# Mutating a nanobody against a VOC domain-containing protein

The target was a VOC domain-containing protein from Actinomycetota.

Target sequence (possibly one domain of the protein): MTGRVVHFEVPFDDADRAKAFYQEAFGWKVEEFPGMDYTIVSSGPTSDQGPTESGYINGGMAPRDAERAFKAPVIVIDVESIDDALKKIGELGGKTAVEKQPVADMGFAAYFTDPEGNVMGLWETAKS

Starting nanobody, numbered sequentially along the chain: DVQLVESGGGLVHPGGSLRLSCAASGRTSSILASGWFRQAPGKDREFVAAINWGGGKTYYADSVQGRFTISRDNDKNSVYLQMNSLKPEDTAVYYCAAFAPLPGSSSYGFHIYWGRGTQVTVSS

A model of the two together, with the target as the first chain:
Amino acid sequence: MTGRVVHFEVPFDDADRAKAFYQEAFGWKVEEFPGMDYTIVSSGPTSDQGPTESGYINGGMAPRDAERAFKAPVIVIDVESIDDALKKIGELGGKTAVEKQPVADMGFAAYFTDPEGNVMGLWETAKS
Amino acid sequence: DVQLVESGGGLVHPGGSLRLSCAASGRTSSILASGWFRQAPGKDREFVAAINWGGGKTYYADSVQGRFTISRDNDKNSVYLQMNSLKPEDTAVYYCAAFAPLPGSSSYGFHIYWGRGTQVTVSS
Repeated sequence: MTGRVVHFEVPFDDADRAKAFYQEAFGWKVEEFPGMDYTIVSSGPTSDQGPTESGYINGGMAPRDAERAFKAPVIVIDVESIDDALKKIGELGGKTAVEKQPVADMGFAAYFTDPEGNVMGLWETAKS
Repeated sequence: DVQLVESGGGLVHPGGSLRLSCAASGRTSSILASGWFRQAPGKDREFVAAINWGGGKTYYADSVQGRFTISRDNDKNSVYLQMNSLKPEDTAVYYCAAFAPLPGSSSYGFHIYWGRGTQVTVSS
């Protein structure tokens, strides 16, 4: 169940420029909601339940944020427990970049730096 | 999963007022923000107003600032748009929208849920 890439995030400095680029280059569906600093990206057919075809992953775009180590594109990996994953990551030479944070009542996110210096995301679905 | 139903549209003279309502059902506890968009004939759908559920901060398009007020009633899972000093240029179908995380086991991601829309017509 775990270890899957479930999401990607692309930073931008200019939201309109980023939207136009990915729409024109790859046909991404890009949806904005003013007041939310998060832009929704669908890379293929999508329903209100997520991607409807195998082989693609949806993502988001958001302002670049050095304080959160969000300076380059990030892939997000699904785990059973962020706490356990961060512990194992530390043992393997990685570091926590952004501590575990709740995302509404749906789950938790965190970010880490791998030994190569790449920042990656973690997702843990909340238990109901 | 999240279902939105608008009401309160109608015909009104310039300078009049209307109050739109949007009732949310389903996975309402997951909603992070709600808002209103509108689409006039021959034009793209445009942002009108939004409210964040966490802190209640509100956002307005320049064209409606000072005339429209968005508000929320958590007990009724409802969002309202009070529209005052209405102008013919406000004529459009008004859509309720909600920004929420995707449900289920593939649940990292977000979606914008849309209502069916309610017609507002401002004419003399």

Every structure and outcome described here was predicted by computation rather than measured.

## Candidate 1

A33F enlarged a CDR1 alanine resting on target Phe33 and Met36, while F110N replaced a CDR3 ring touching target Tyr38, Ile40 and Val103. The modelled interaction became much weaker than that of the starting design, which remained the current lead. No reliable binding arrangement emerged; crowding at 33 or lost hydrophobic contact at 110 could explain this.

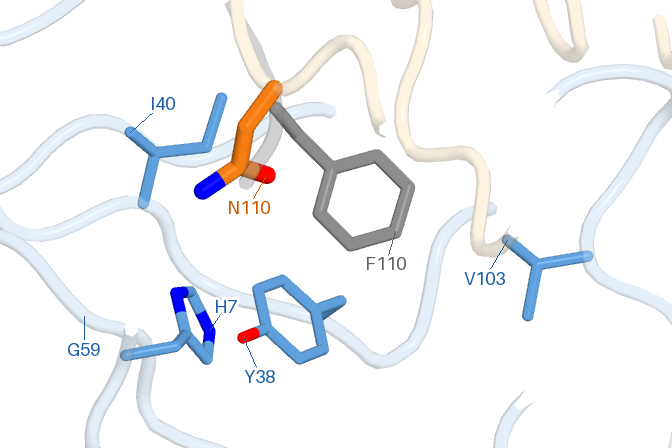
F110N overlaid on the earlier pose, with the old side chain gray, the new one orange, and target Tyr38, Ile40 and Val103 blue. Here and below, any dashes link polar atoms that lie close in one sampled model; the text goes by what most predictions agree on, which may be fewer bonds.

## Candidate 2

F99Y, P103A and S106Y changed CDR3, where Phe99 lay against target Phe33, Met36, Tyr38 and Ile40, Pro103 met target Gln49, and Ser106 grazed it. The modelled interaction weakened. Tyr99 and Ala103 hydrogen-bonded to the target backbone at Tyr38 and Asp48, respectively, but Tyr106 made only glancing contacts. CDR1 lost packing on target Ala104 and Met106, perhaps outweighing the new bonds.

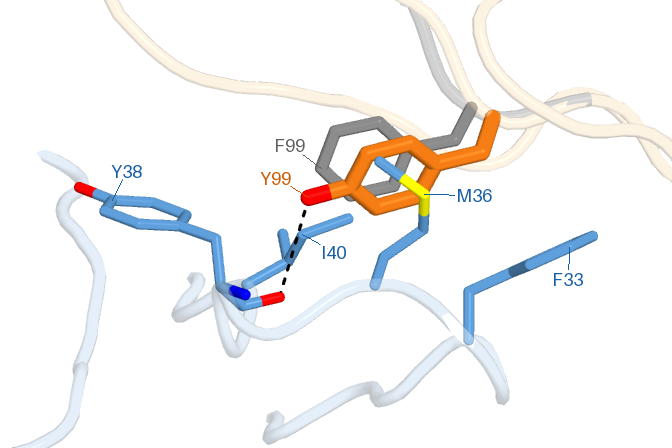
F99Y beside target Phe33, Met36, Tyr38 and Ile40.

## Candidate 3

A33V and I112Y enlarged two residues touching target Phe33, while N52F replaced a CDR2 asparagine skimming target Gly35 and Met36. The modelled interaction was far weaker. The nanobody could not be placed reliably, possibly because this target loop left little room for added bulk.

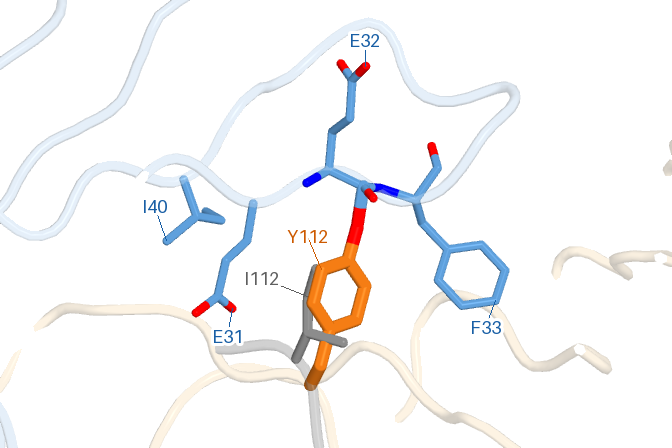
I112Y beside target Glu31, Phe33 and Ile40.

## Candidate 4

F99A and F110Y altered both rings touching target Tyr38 and Ile40, and P103A replaced the proline on target Gln49. This weakened the modelled interaction greatly. Ala99 reached only target Phe33 and Met36, Tyr110 exchanged target Val103 for Met36, and Ala103 made little contact. Removing the ring at 99 probably left a hydrophobic gap.

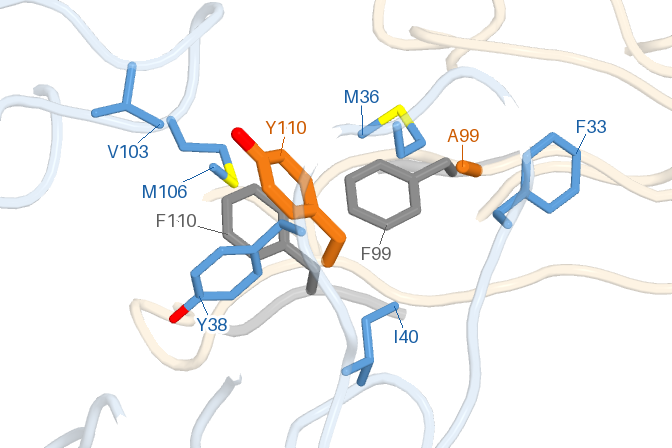
F110Y and F99A with target Phe33, Met36, Tyr38 and Ile40.

## Candidate 5

S29L replaced a CDR1 serine hydrogen-bonded to target Asp105. Y108S shortened a CDR3 tyrosine that lay against target His7, Val76 and Trp123 and hydrogen-bonded to Glu9. A weaker modelled interaction followed. Leu29 found no stable partner, Ser108 kept only target Trp123, and CDR1 lost its packing on target Met106, so either mutation could have contributed.

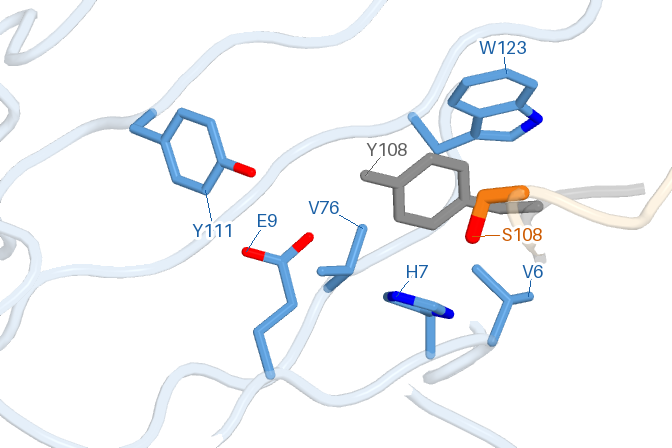
Y108S beside target His7, Glu9, Val76 and Trp123.

## Candidate 6

L32E put a charge where leucine touched target Met36 and Ala104. H111L and I112Y changed CDR3 residues resting on target Asp48 and on target Phe33 and Ile40, respectively. The modelled interaction weakened sharply. No dependable pose was found; burying a carboxylate or crowding position 112 may have been costly.

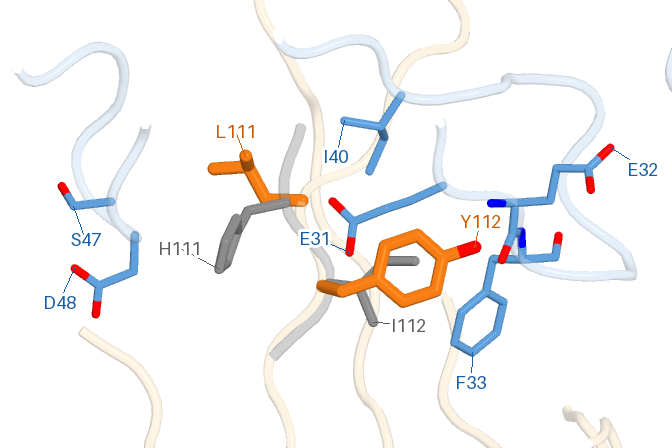
I112Y and H111L overlaid on the earlier pose, near target Phe33, Ile40 and Asp48.

## Candidate 7

S30H and L32P altered CDR1 residues that together contacted target Met36, Ala104, Asp105 and Met106, and A50L enlarged a CDR2 alanine grazing target Phe33 and Pro34. The modelled interaction got much weaker. The pose was uncertain, though proline might have distorted CDR1 by restricting its backbone.

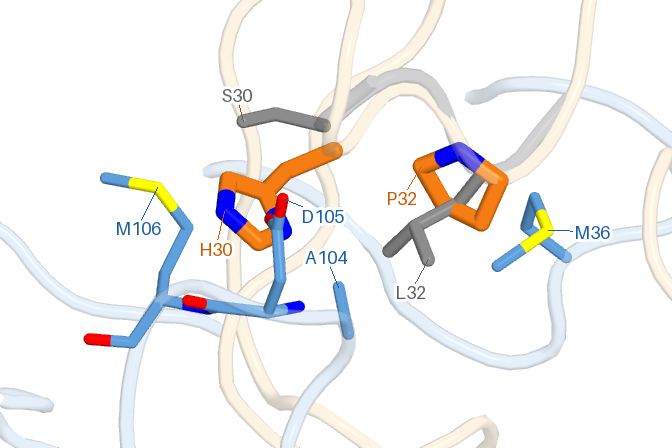
S30H and L32P overlaid on the earlier pose, near target Met36, Ala104, Asp105 and Met106.

## Candidate 8

F99L replaced the ring beside target Phe33 and Ile40, and Y108F removed the hydroxyl from the tyrosine bonded to target Glu9. The result was a far weaker modelled interaction. With no convincing placement, it seemed that hydrophobicity alone could not satisfy both positions.

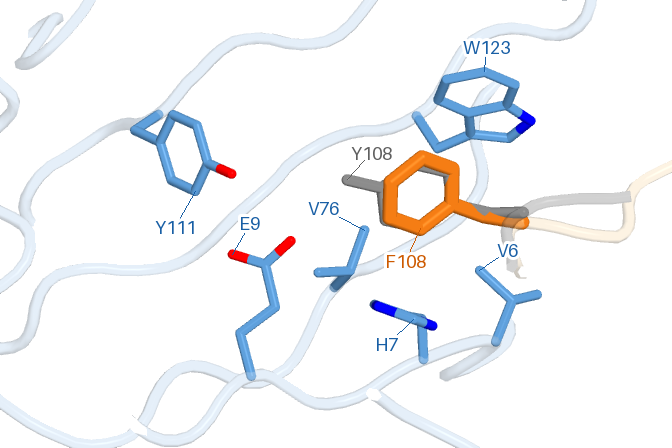
Y108F beside target His7, Glu9 and Trp123.

## Candidate 9

G35R added a long, charged side chain where CDR1 skimmed target Phe33, and Y108V removed the ring on target His7 and Trp123. The modelled interaction became much weaker. No reliable pose emerged; arginine may not have fitted, and valine could not reproduce tyrosine's reach.

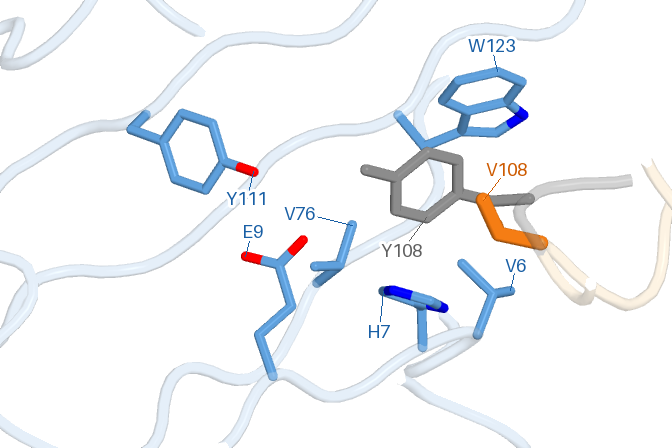
Y108V beside target His7, Glu9 and Trp123.

## Candidate 10

F99Y and F110Y added hydroxyls to the rings on target Tyr38 and Ile40, while H111Y replaced the histidine on target Asp48. The modelled interaction strengthened, making this the current lead.

Tyr99 hydrogen-bonded to the backbone of target Tyr38, Tyr110 kept target Tyr38 and Ile40, and Tyr111 covered target Ser47 and Asp48. Binder Tyr113 gained a hydrogen bond to Asp48, although CDR1 lost some contacts. F99Y and F110Y had each appeared in weaker candidates, so the broader packing at 111, or the combination, may have mattered.

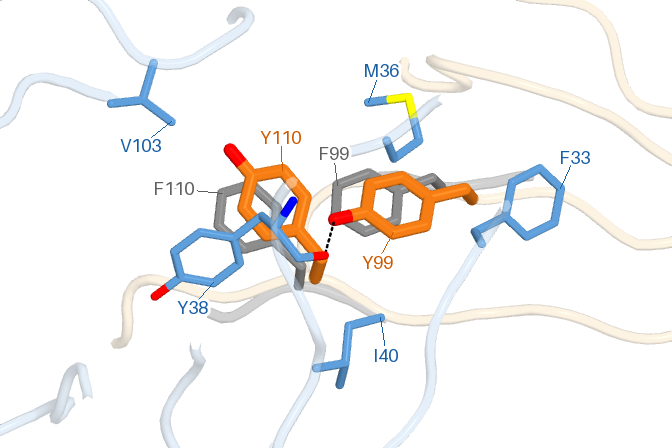
F99Y and F110Y with target Phe33, Met36, Tyr38 and Ile40.

## Candidate 11

G35F, S105T and Y108H came next. In the current lead, Gly35 grazed target Phe33, the Ser105 backbone bonded to target Thr125, and Tyr108 met target His7, Tyr38, Val103 and Trp123. The modelled interaction weakened greatly. Without a trustworthy pose, crowding at 35 and the smaller ring at 108 were only possible causes.

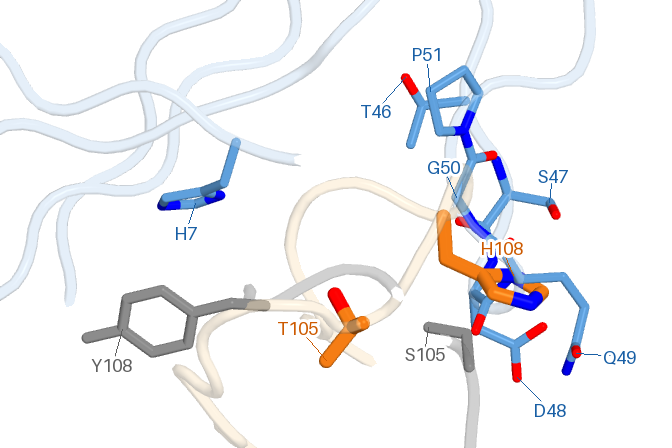
Y108H and S105T overlaid on the earlier pose, with target His7 and Thr46 through Pro51.

## Candidate 12

S34W and G35M enlarged two CDR1 residues lightly touching target Phe33, while Y108L replaced the ring against target His7 and Trp123. A much weaker modelled interaction resulted. The nanobody had no clear placement, perhaps reflecting excess CDR1 bulk or lost aromatic packing.

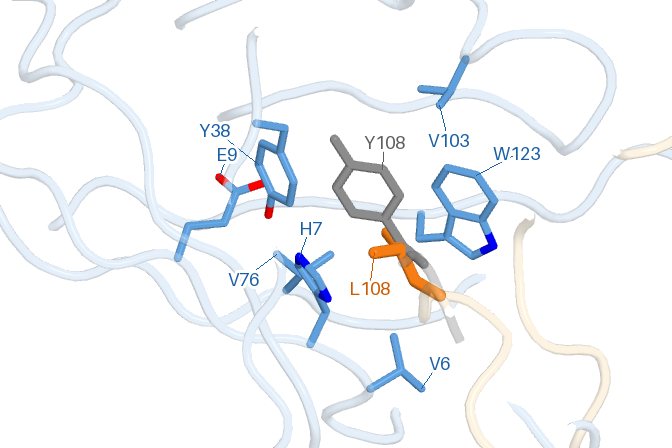
Y108L beside target His7, Tyr38, Val103 and Trp123.

## Candidate 13

S34F enlarged the serine near target Phe33, while Y99I and Y108L replaced tyrosines that both contacted target Tyr38. The modelled interaction was far weaker. Binder Phe34 gained no packing, Ile99 lost target Ile40 and the bond to Tyr38, and Leu108 lost target Tyr38 and Val103. The aliphatic side chains apparently could not span the same surfaces.

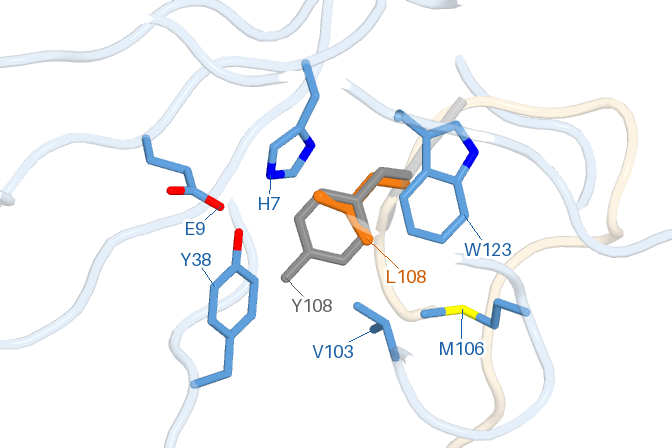
Y108L with target His7, Tyr38, Met106 and Trp123.

## Candidate 14

S34T added a methyl group to the serine skimming target Phe33, and P103A replaced the proline now resting on target Asp48. The modelled interaction grew stronger, and both mutations were carried forward.

Thr34 still made little contact, but Ala103 formed a backbone-to-backbone hydrogen bond with target Asp48. Binder Leu102 also reached target Gly50, and Ser107 bonded to the backbone of target Gln49. Alanine has the backbone NH that proline lacks, a plausible benefit, although it had not rescued candidates 2 and 4.

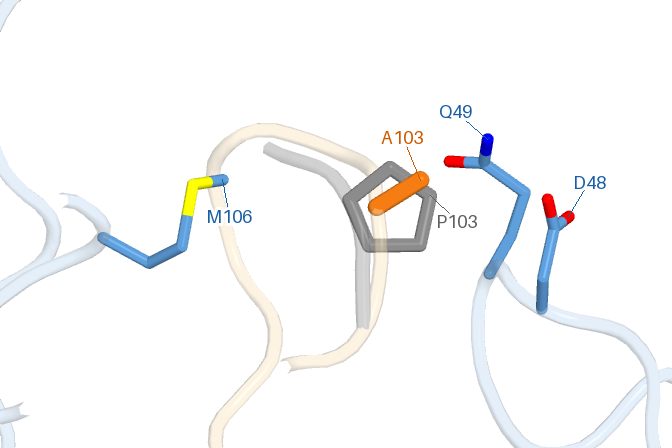
P103A beside target Asp48, Gln49 and Met106.

## Candidate 15

G35V, A103H and Y108M changed the glycine near target Phe33, the alanine bonded to target Asp48, and the tyrosine bonded to target His7 and Glu9. The modelled interaction weakened sharply. The nanobody shifted, leaving Val35 and His103 without stable partners and Met108 just brushing target Glu9, which suggested disrupted anchoring.

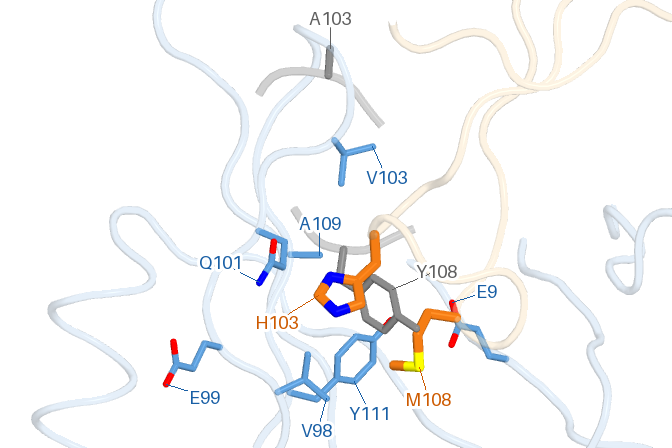
Y108M and A103H, with the old binder overlaid on the new pose, near target Glu9, Val103 and Tyr111.

## Candidate 16

G55S changed a CDR2 glycine with no lasting target contact, and S107G removed a CDR3 side chain bonded to the backbone of target Gln49. A stronger modelled interaction made this the current lead. Ser55 stayed unengaged and Gly107 only skimmed the target, so their own contacts did not explain the gain. Glycine may have let CDR3 settle, since binder Leu102 and Ser106 now rested against target Gln49.

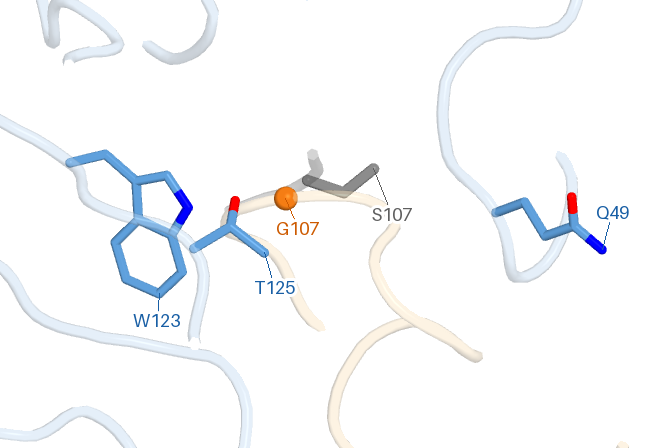
S107G with target Gln49, Trp123 and Thr125.

## Candidate 17

S106T altered the serine on target Gln49, and G109H replaced a CDR3 glycine grazing target His7 and Met106. The modelled interaction got weaker. His109 reached target Ile40 and Asn58 and hydrogen-bonded to Ser42, but binder positions 102 and 106 lost target Gln49. Accommodating the larger residues probably disturbed the loop.

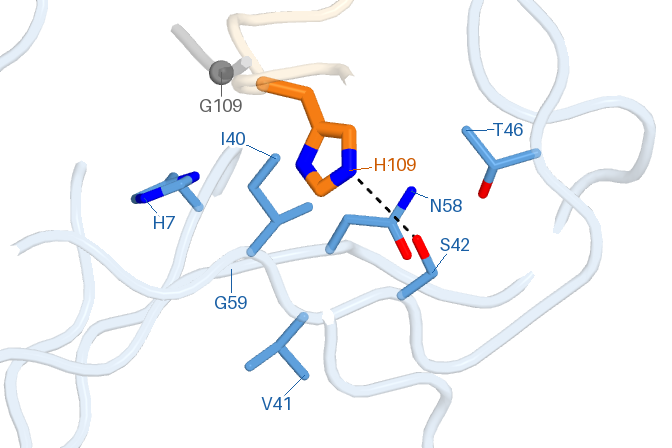
G109H beside target Ile40, Ser42 and Asn58.

## Candidate 18

Y99L replaced the tyrosine bonded to target Tyr38, and L102Y enlarged a CDR3 leucine lying along target Asp48, Gln49 and Gly50. The modelled interaction weakened. Tyr102 kept those contacts and hydrogen-bonded to target Asn58, but Leu99 lost target Ile40 and the Tyr38 bond, and CDR1 lost packing on target Met36. These losses likely outweighed the gains.

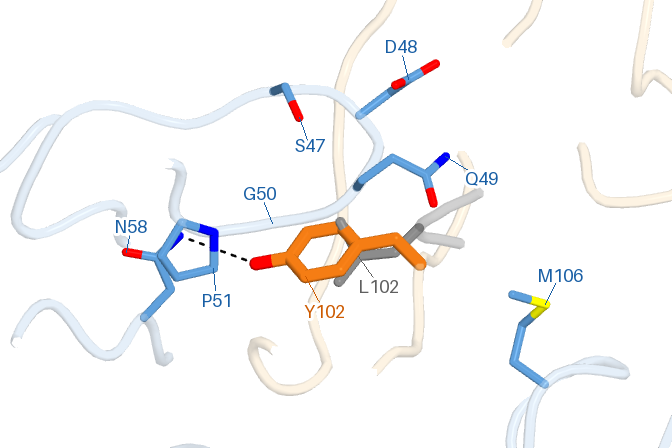
L102Y beside target Asp48, Gln49, Gly50 and Asn58.

## The final design and what the target favored

Candidate 16 was best overall, carrying S34T, G55S, F99Y, P103A, S107G, F110Y and H111Y. Its modelled interaction was much stronger than the starting design's, and its interface was confidently predicted.

Final sequence: DVQLVESGGGLVHPGGSLRLSCAASGRTSSILATGWFRQAPGKDREFVAAINWGSGKTYYADSVQGRFTISRDNDKNSVYLQMNSLKPEDTAVYYCAAYAPLAGSSGYGYYIYWGRGTQVTVSS

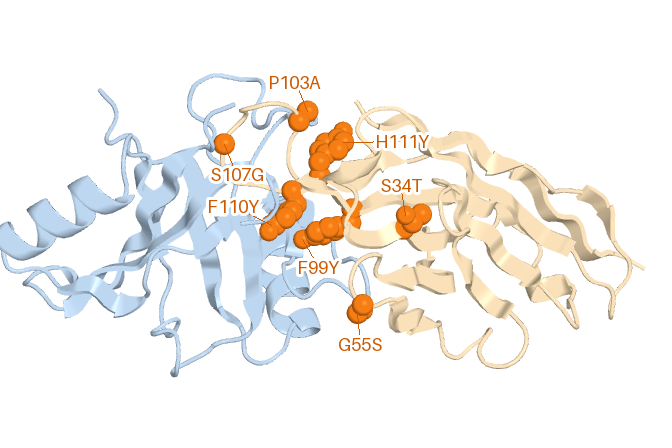
The final complex, with the target pale blue, the binder pale orange and the mutated side chains as orange spheres.

No mutation was tested alone, so preferences at individual positions are inferences. The predictions favored an aromatic CDR3. Binder Tyr99 and Tyr110, supported by Ile112, covered the target's hydrophobic patch of Phe33, Met36, Tyr38 and Ile40. Binder Tyr108 combined packing on target His7 and Trp123 with a hydrogen bond to Glu9. Along the target loop around Asp48, the predictions favored tyrosines at binder positions 111 and 113, leucine at 102 and an available backbone NH at 103, with flexible glycines at 107 and 109.

They disfavored combinations that removed the ring at binder position 99, replaced Tyr108 or Leu32, enlarged Ala33, Gly35 or Ile112, or put an aromatic residue at 34. Extra hydrogen bonds did not reliably compensate for lost packing.